A phenylalanine sits in a loop of our target, a DUF7214 domain-containing protein, beside a stretch of strands that mixes greasy side chains with arginines. A 92-residue helical minibinder lies against this surface.

Target sequence: MSITITRHAGPLDLVRIRACDERSTIAMALEVNLSQFGGDRYWQIAVIRSAPGLLEPVTYPRIDDERDAETWIRYLAELVLRAEQAEAVTQ

Starting binder: NKKVDIALAEIEFFKDFAIEILEDEEVESEELEELKEEVIEEIEDAGDEVAEELKELEENGEVDNSVLINILEKFLQYALSLLLKFASAISN

The two are predicted to dock like this:
């Protein structure tokens, strides 16, 4: 199994990134841009797929750089896949 | 109001992303498919309610930057919480 990074731009040139395998989305990063209201620009990341005994679906603290957000969701998705592979071996 | 239009566009963006992730999820039962559709409807309904709230605040002259930030972040966290609850449900 390999992880595919899918990047899409939406309205206002906001970007969303998914780390997927062939089944579904494992982890995500979403650009949040509040600068037009005097707020911050940041990335919200989350793990969507459960890693039994290791990771639950959860959100993470803000990240301020797109490359860092992509690096994190790729890493988290790899952890989920490793946990799934380890579970399959023990059956 | 241009700021309200921007906020509405960001709400639509958050909503569409959460729904995209949900629709990408392959489920094996009619019961889980119905739950997925119910979660999608709930996210869409929440987006409509927030859009109505923004329009009412605009009409009453009660819109400012901190209100827009608060509404956007609350909606984001709510939509994510529904997505994560569905993800947890199919993992068990």
């Amino acid at each position: 199994m390999s992880i595919t990074i899918t990047r899409h731009a939406g309205p206002l040139d906001l970007v969303r990134i998914r780390a997927c395998d062939e089944r579904s989305t494992i982890a995500m990063a979403l650009e949040v841009n509040l600068s037009q209201f005097g707020g911050d620009r940041y990335w919200q990341i989350a793990v969507i797929r459960s890693a039994p005994g290791l990771l639950e679906p959860v959100t993470y603290p803000r990240i301020d750089d797109e490359r860092d957000a992509e690096t994190w969701i790729r890493y988290l998705a790899e952890l989920v896949l490793r946990a799934e592979q380890a579970e399959a071996v023990t059956q | 109001n241009k700021k309200v239009d921007i906020a509405l566009a960001e709400i639509e963006f958050f909503k569409d992303f959460a729904i995209e992730i949900l629709e990408d999820e392959e489920v094996e039962s009619e019961e889980l498919e119905e739950l997925k559709e119910e979660v999608i409807e709930e996210i869409e309904d929440a987006g409509d309610e927030v859009a109505e709230e923004l329009k009412e605040l605009e009409e009453n002259g009660e819109v400012d930057n901190s209100v827009l930030i608060n509404i956007l972040e609350k909606f984001l966290q709510y939509a994510l919480s529904l997505l994560l609850k569905f993800a947890s449900a199919i993992s068990n």

That phenylalanine is the target's F37, and the binder meets it and the strands with its first and third helices. Every structure here is computed, as is every verdict on whether binding rises, falls or holds; nothing is measured. Each round mutates the best design so far.

## Round 1

Is binding gained or reduced with F17P/N65V/Q77E? Reduced, and greatly, in the prediction. In the first helix, the binder's F17 lies across the target's R16, R18, M28 and L30. In the third, N65 meets the target's F37 and Q77 hydrogen-bonds to its Q44. The variant cannot be placed reliably. Proline removes the ring and tends to break helices, making it a plausible suspect.

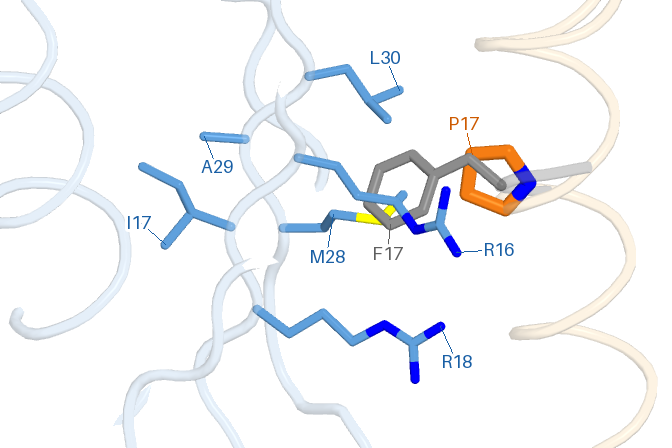
F17P near the target's R16, R18, M28 and L30, with the old side chain gray, the new one orange and target residues blue. In every panel, a dashed line is a polar contact in that particular model; the discussion ignores those that don't recur across predictions.

## Round 2

What do you think: does K3N/D24T push affinity up or down? Down, says the model. The binder's N3 touches the target's F37 as lysine did. But uncharged T24 gives up aspartate's salt bridge to the target's R18 and finds no lasting partner, the likelier cause. We keep the starting design.

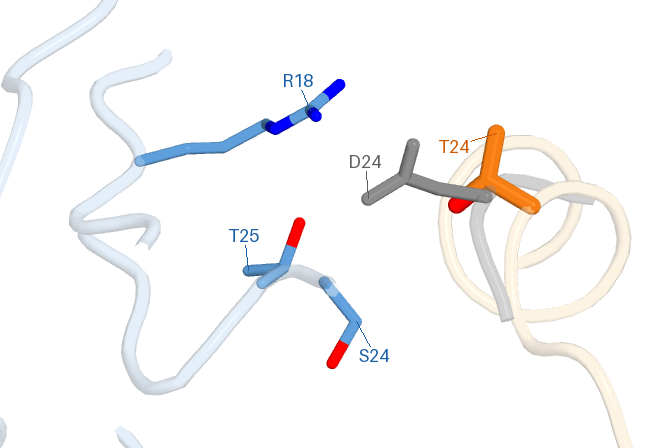
D24T beside the target's R18, S24 and T25.

## Round 3

True or false: E73L/S88Q binds less tightly than the best design so far? True, as predicted. Leucine keeps the third helix's contact with the target's L34, but cannot replace glutamate's hydrogen bond to Y42 or salt bridge to R62. The binder's Q77 also loses its hydrogen bond, while residue 88 stays marginal.

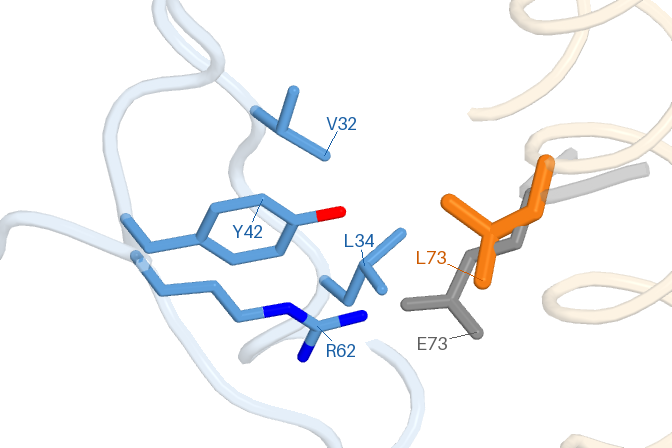
E73L among the target's V32, L34, Y42 and R62.

## Round 4

Does E10I/E25M do anything to binding at all? Yes, it is predicted to strengthen it. In the first helix, I10 trades glutamate's contact with the target's L14 for light brushes with L12, L14, N33 and F37. The binder's loop residue 25 gives up a hydrogen bond to the target's S24 and grazes I48.

Elsewhere, the binder's I21 reaches the target's I48, and its N65 bonds to the backbone of the target's F37. Removing charge beside greasy residues may help, though such light contacts explain little. Both mutations carry forward.

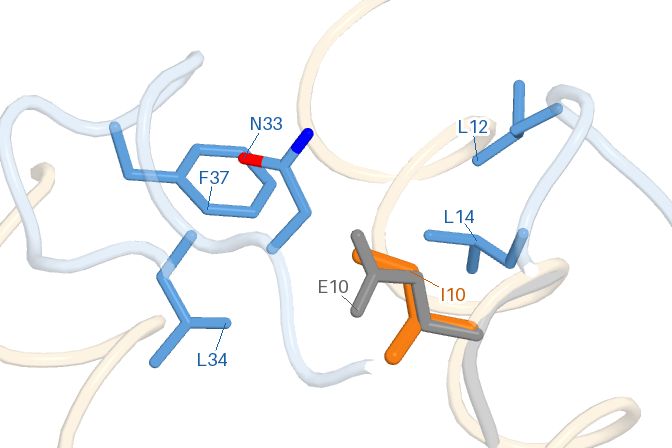
E10I near the target's L12, L14, N33, L34 and F37.

## Round 5

Can you tell whether N65I/E73L/Q77W gives the target a stronger partner? No, it gives a far weaker one in the model. The third helix loses its polar links to the target's F37 backbone, Y42, R62 and Q44. The binder sits differently, with L73 against the target's F37 and neither I65 nor W77 holding on. Those directional bonds may help fix its position.

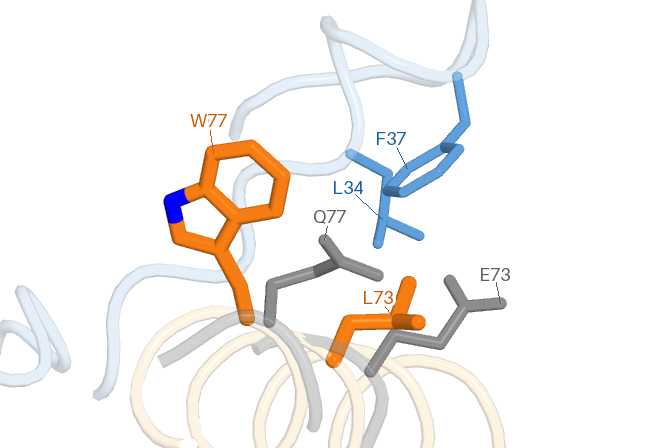
E73L and Q77W with the target's L34 and F37, the old binder laid onto the new pose.

## Round 6

Would ordering E20L/L80F get us a better binder? No, we should expect a worse one. In the first helix, L20 still touches the target's R18, but glutamate's salt bridges to R16 and R18 are gone. In the third, F80 adds the target's M28 to its contact with Q44, while the binder's E73 and Q77 lose their hydrogen bonds. Lost charge or added bulk could be responsible.

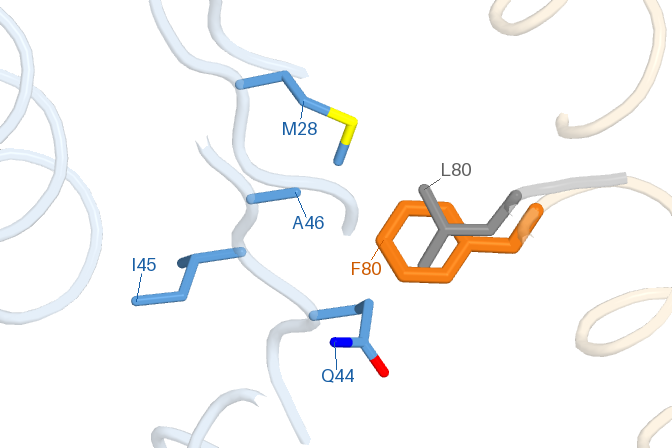
L80F beside the target's M28, Q44, I45 and A46.

## Round 7

With D24W/Q77N, is binding gained or reduced? The prediction is reduced. The binder's D24 now pairs with the target's R18, touches S24 and hydrogen-bonds to T25 through both side chain and backbone. Tryptophan merely leans on that arginine. The binder's N77, a carbon shorter than glutamine, apparently falls short of the target's Q44.

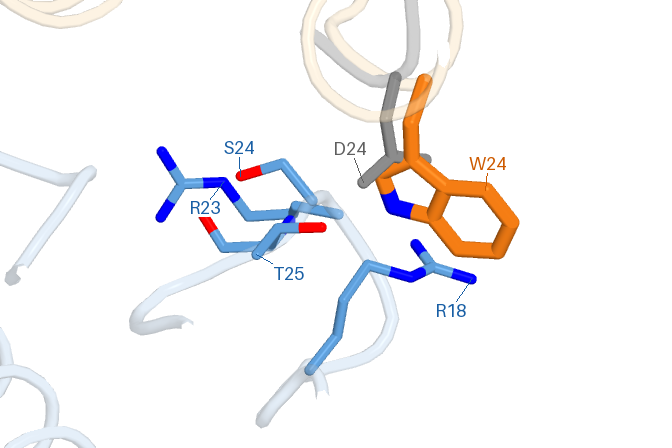
D24W near the target's R18, R23, S24 and T25.

## Round 8

Up or down: where does K3M/A7Y/L80H send affinity? Far down, by computation, with no dependable arrangement of the complex. Beforehand, the binder's K3 touches the target's F37 and A7 skims it, while L80 rests on the target's Q44. Tyrosine may crowd the loop, or polar histidine may suit leucine's place poorly; we cannot tell.

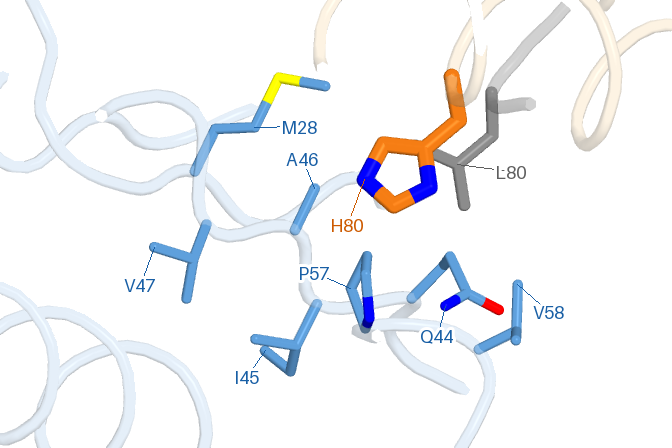
L80H with the target's M28, Q44, A46, V47 and P57.

## Round 9

True or false: F17N/L76F/L84F holds the target less tightly? True, and by a wide predicted margin. The binder's N17 hydrogen-bonds to the target's R16 and keeps L30, but abandons R18 and M28. The binder's D24 loses its bonds to the target's T25 too. On the third helix, F76 moves from the target's Q44 to V32, and F84 meets P57. The new contacts seem a poor exchange for the ring at 17.

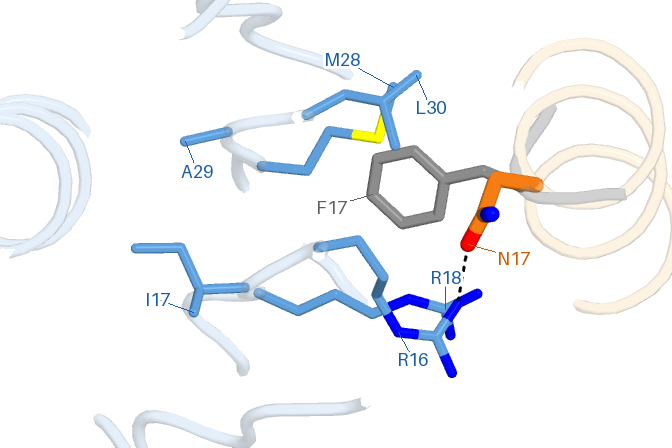
F17N against the target's R16, R18, M28 and L30.

## Round 10

Does I21K/D24L matter to binding? Yes, it weakens modelled binding sharply. At the end of the first helix, K21 leaves the target's M28, keeps I48, and bonds to E56 and the V47 backbone. But L24 swaps aspartate's whole polar network for a touch on the target's I48, and the binder's E73 and Q77 lose hydrogen bonds. A new salt bridge does not guarantee a net gain.

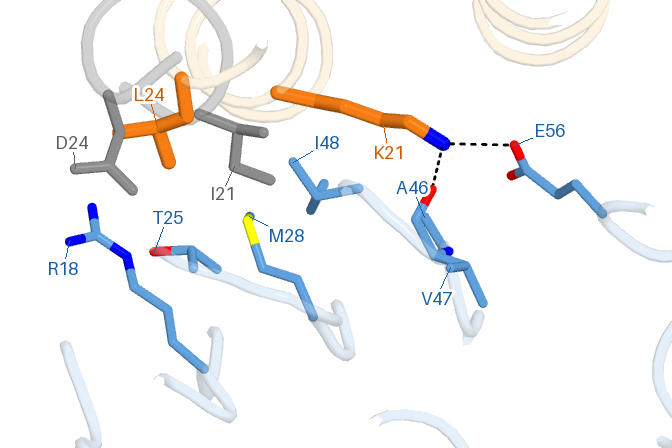
I21K and D24L among the target's R18, T25, M28, V47, I48 and E56.

## Round 11

Would you check whether K3Y/F13R/N65L makes a stronger partner? No, a much weaker one is predicted, with no trustworthy placement. The binder's F13 normally nestles among the target's G10, P11, L14, V15, R16 and L30. Arginine would bring charge to a largely greasy patch, beside another positive charge. The other mutations both alter contacts with the target's F37, so blame may be shared.

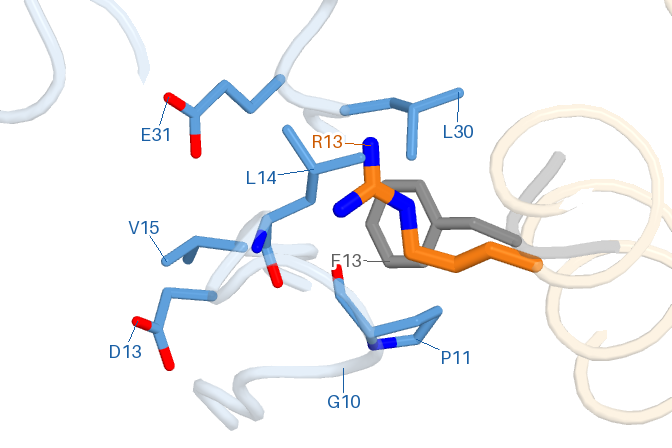
F13R near the target's G10, P11, L14, V15 and L30, the variant laid onto the earlier design's pose.

## Round 12

If we order I10D/L76T, do we get a better binder? No, a far worse one is expected. The binder's D10 touches the target's L14 and forms a salt bridge with R16, yet the binder's F13 and F14 lose hydrophobic contacts with the strands. Smaller T76 leaves the target's Q44 and only grazes L30. The lost greasy contact probably outweighs the charge pair.

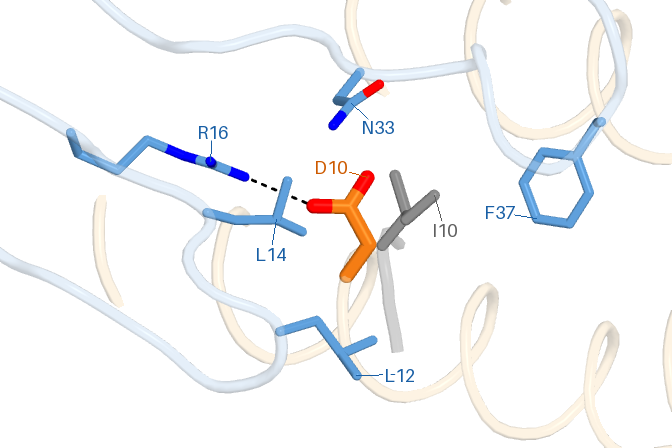
I10D with the target's L12, L14, R16, N33 and F37.

## Round 13

Is binding gained or reduced with F14I/L80I/A87K? Gained, according to the model. Late in the third helix, A87 touches only the target's I48. Lysine stretches along the target's V47 through S50, hydrogen-bonds to the V47 backbone and pairs with E56, using both its greasy stem and its charged tip.

The binder's I80 adds the target's M28, and its E26 gains a salt bridge to the target's R23. Its I14, however, just skims the target's L30, where phenylalanine met L30 and V32. Lysine is a tempting explanation, but is not tested alone. All three mutations carry forward.

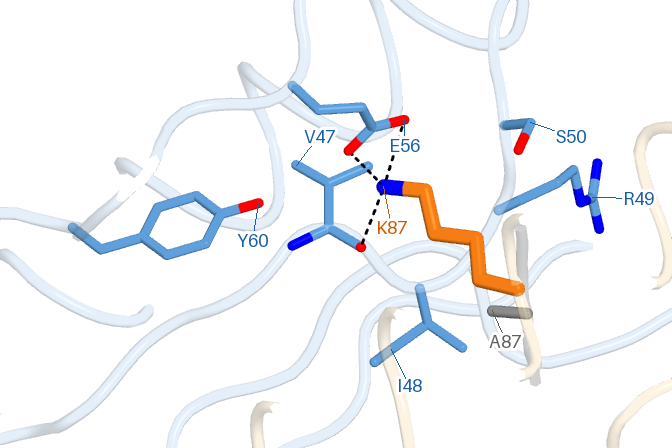
A87K along the target's V47, I48, R49, S50 and E56.

## Round 14

Which way would you say I10L/F13Y/I21R moves affinity? Steeply down, in the prediction. The binder's L10 settles on the target's L12. Its Y13 bonds to the backbone of the target's E31 but loses G10, V15 and R16. Its R21 brings positive charge close to the target's R16 and R18, and repulsion may explain why the binder's F17 loses both arginines and D24 its salt bridge.

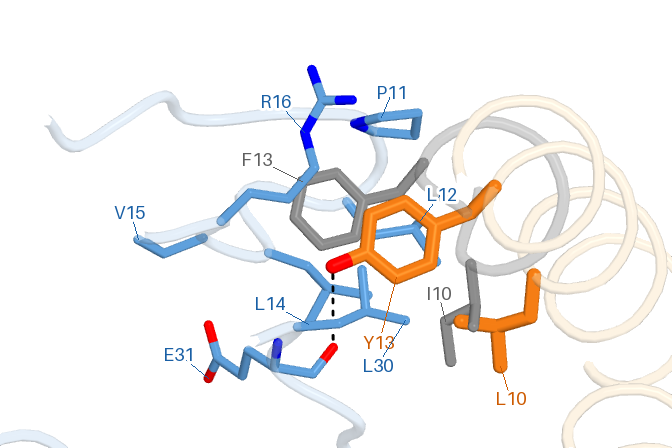
F13Y and I10L near the target's P11, L12, L14, V15, R16, L30 and E31.

## Round 15

True or false: L68F/L76F binds less tightly than the best design so far? True, the model says. On the third helix, F68 meets the target's F37 as leucine did, and F76 spreads from Q44 onto L30 and V32. Yet the binder's Q77 and I80 both lose the target's Q44. The larger rings may displace their neighbours.

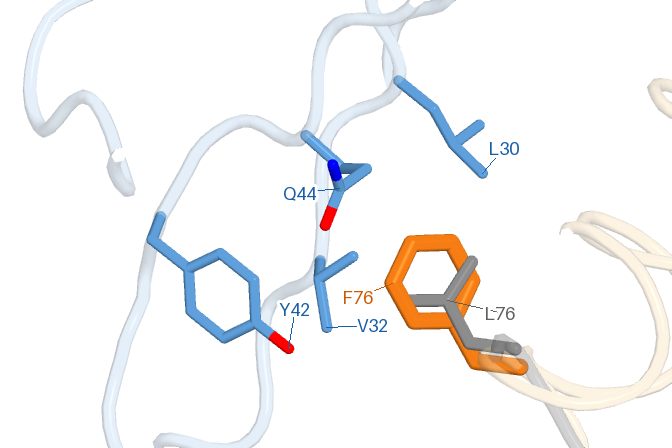
L76F among the target's L30, V32, Y42 and Q44.

## Round 16

Does A9K/K74G change binding at all? Not really; it is predicted to be about neutral. In the first helix, K9 touches the target's L12 as alanine did, while the binder's residue 74 has no lasting target contact either way. Neither mutation is kept.

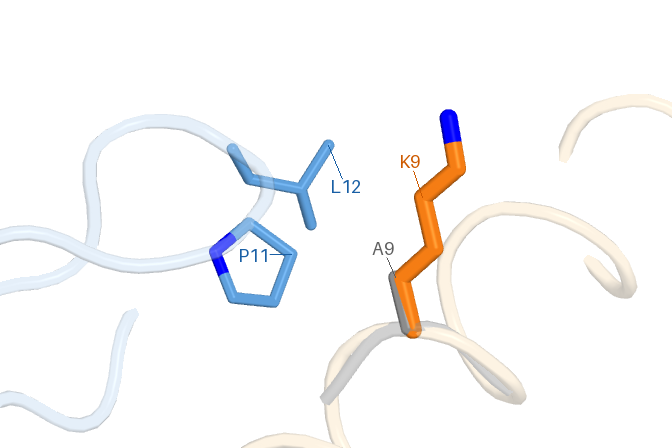
A9K beside the target's P11 and L12.

## Round 17

Could D24Q/L68H/L76P offer the target a stronger partner? No, the computed partner is weaker. The binder's Q24 hydrogen-bonds to the target's R18 and T25 but lacks the charge for a salt bridge. Its H68 stays on the target's F37, and P76 shifts from Q44 to V32. Proline may distort the third helix, where E73 and Q77 lose their hydrogen bonds.

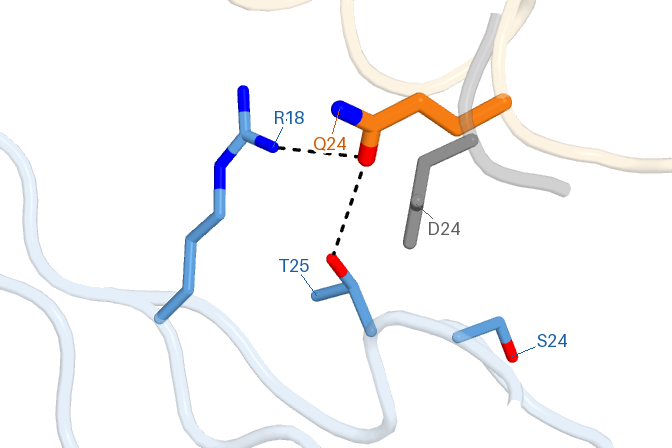
D24Q with the target's R18, S24 and T25.

## Round 18

Would F17R/L83I be a better binder to order? No, it is predicted to be far worse, and the model cannot settle where it sits. The binder's L83 only skims the target's M28 and I48, so suspicion falls on R17, which would replace a ring lying on the target's R16 and R18 with a like charge.

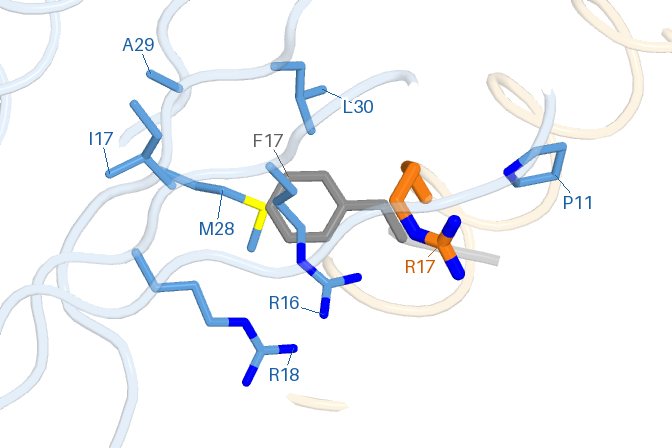
F17R near the target's R16, R18, M28 and L30.

## What the target wants

The best design overall comes from round 13. It carries E10I/F14I/E25M/L80I/A87K, with a confidently modelled interface and better predicted binding than the start.

Final binder: NKKVDIALAIIEFIKDFAIEILEDMEVESEELEELKEEVIEEIEDAGDEVAEELKELEENGEVDNSVLINILEKFLQYAISLLLKFKSAISN

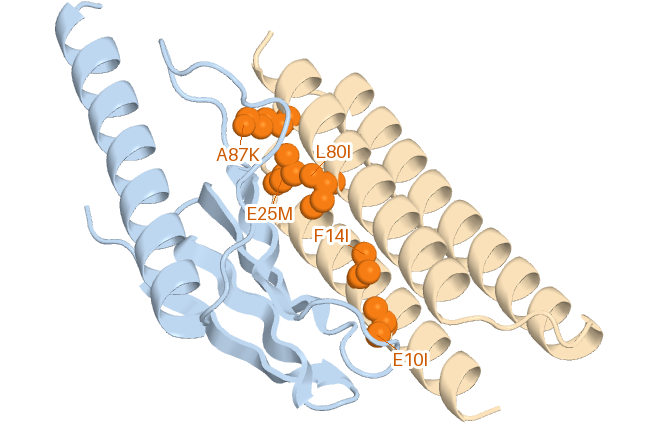
The final complex, target pale blue and binder pale orange, with side chains that differ from the start as orange spheres.

Since mutations always come in groups, preferences at single positions are inferences. On the binder's first helix, the predictions favor phenylalanines at 13 and 17 over the target's strands, acids at 20 and 24 facing its R16 and R18, and isoleucine at 21 against its I48.

On the third helix, they favor aliphatic side chains at 68, 69 and 72 around the target's F37 and L34, and at 76 and 80 near its Q44. Polar links accompany them: the binder's N65 to the target's F37 backbone, E73 to its Y42 and R62, Q77 to its Q44, and K87 to its V47 backbone and E56.

The predictions argue against positive charge near the target's R16 and R18, proline within the binding helices, rings at binder positions 76 and 80, and trading established polar bonds for greasy contact.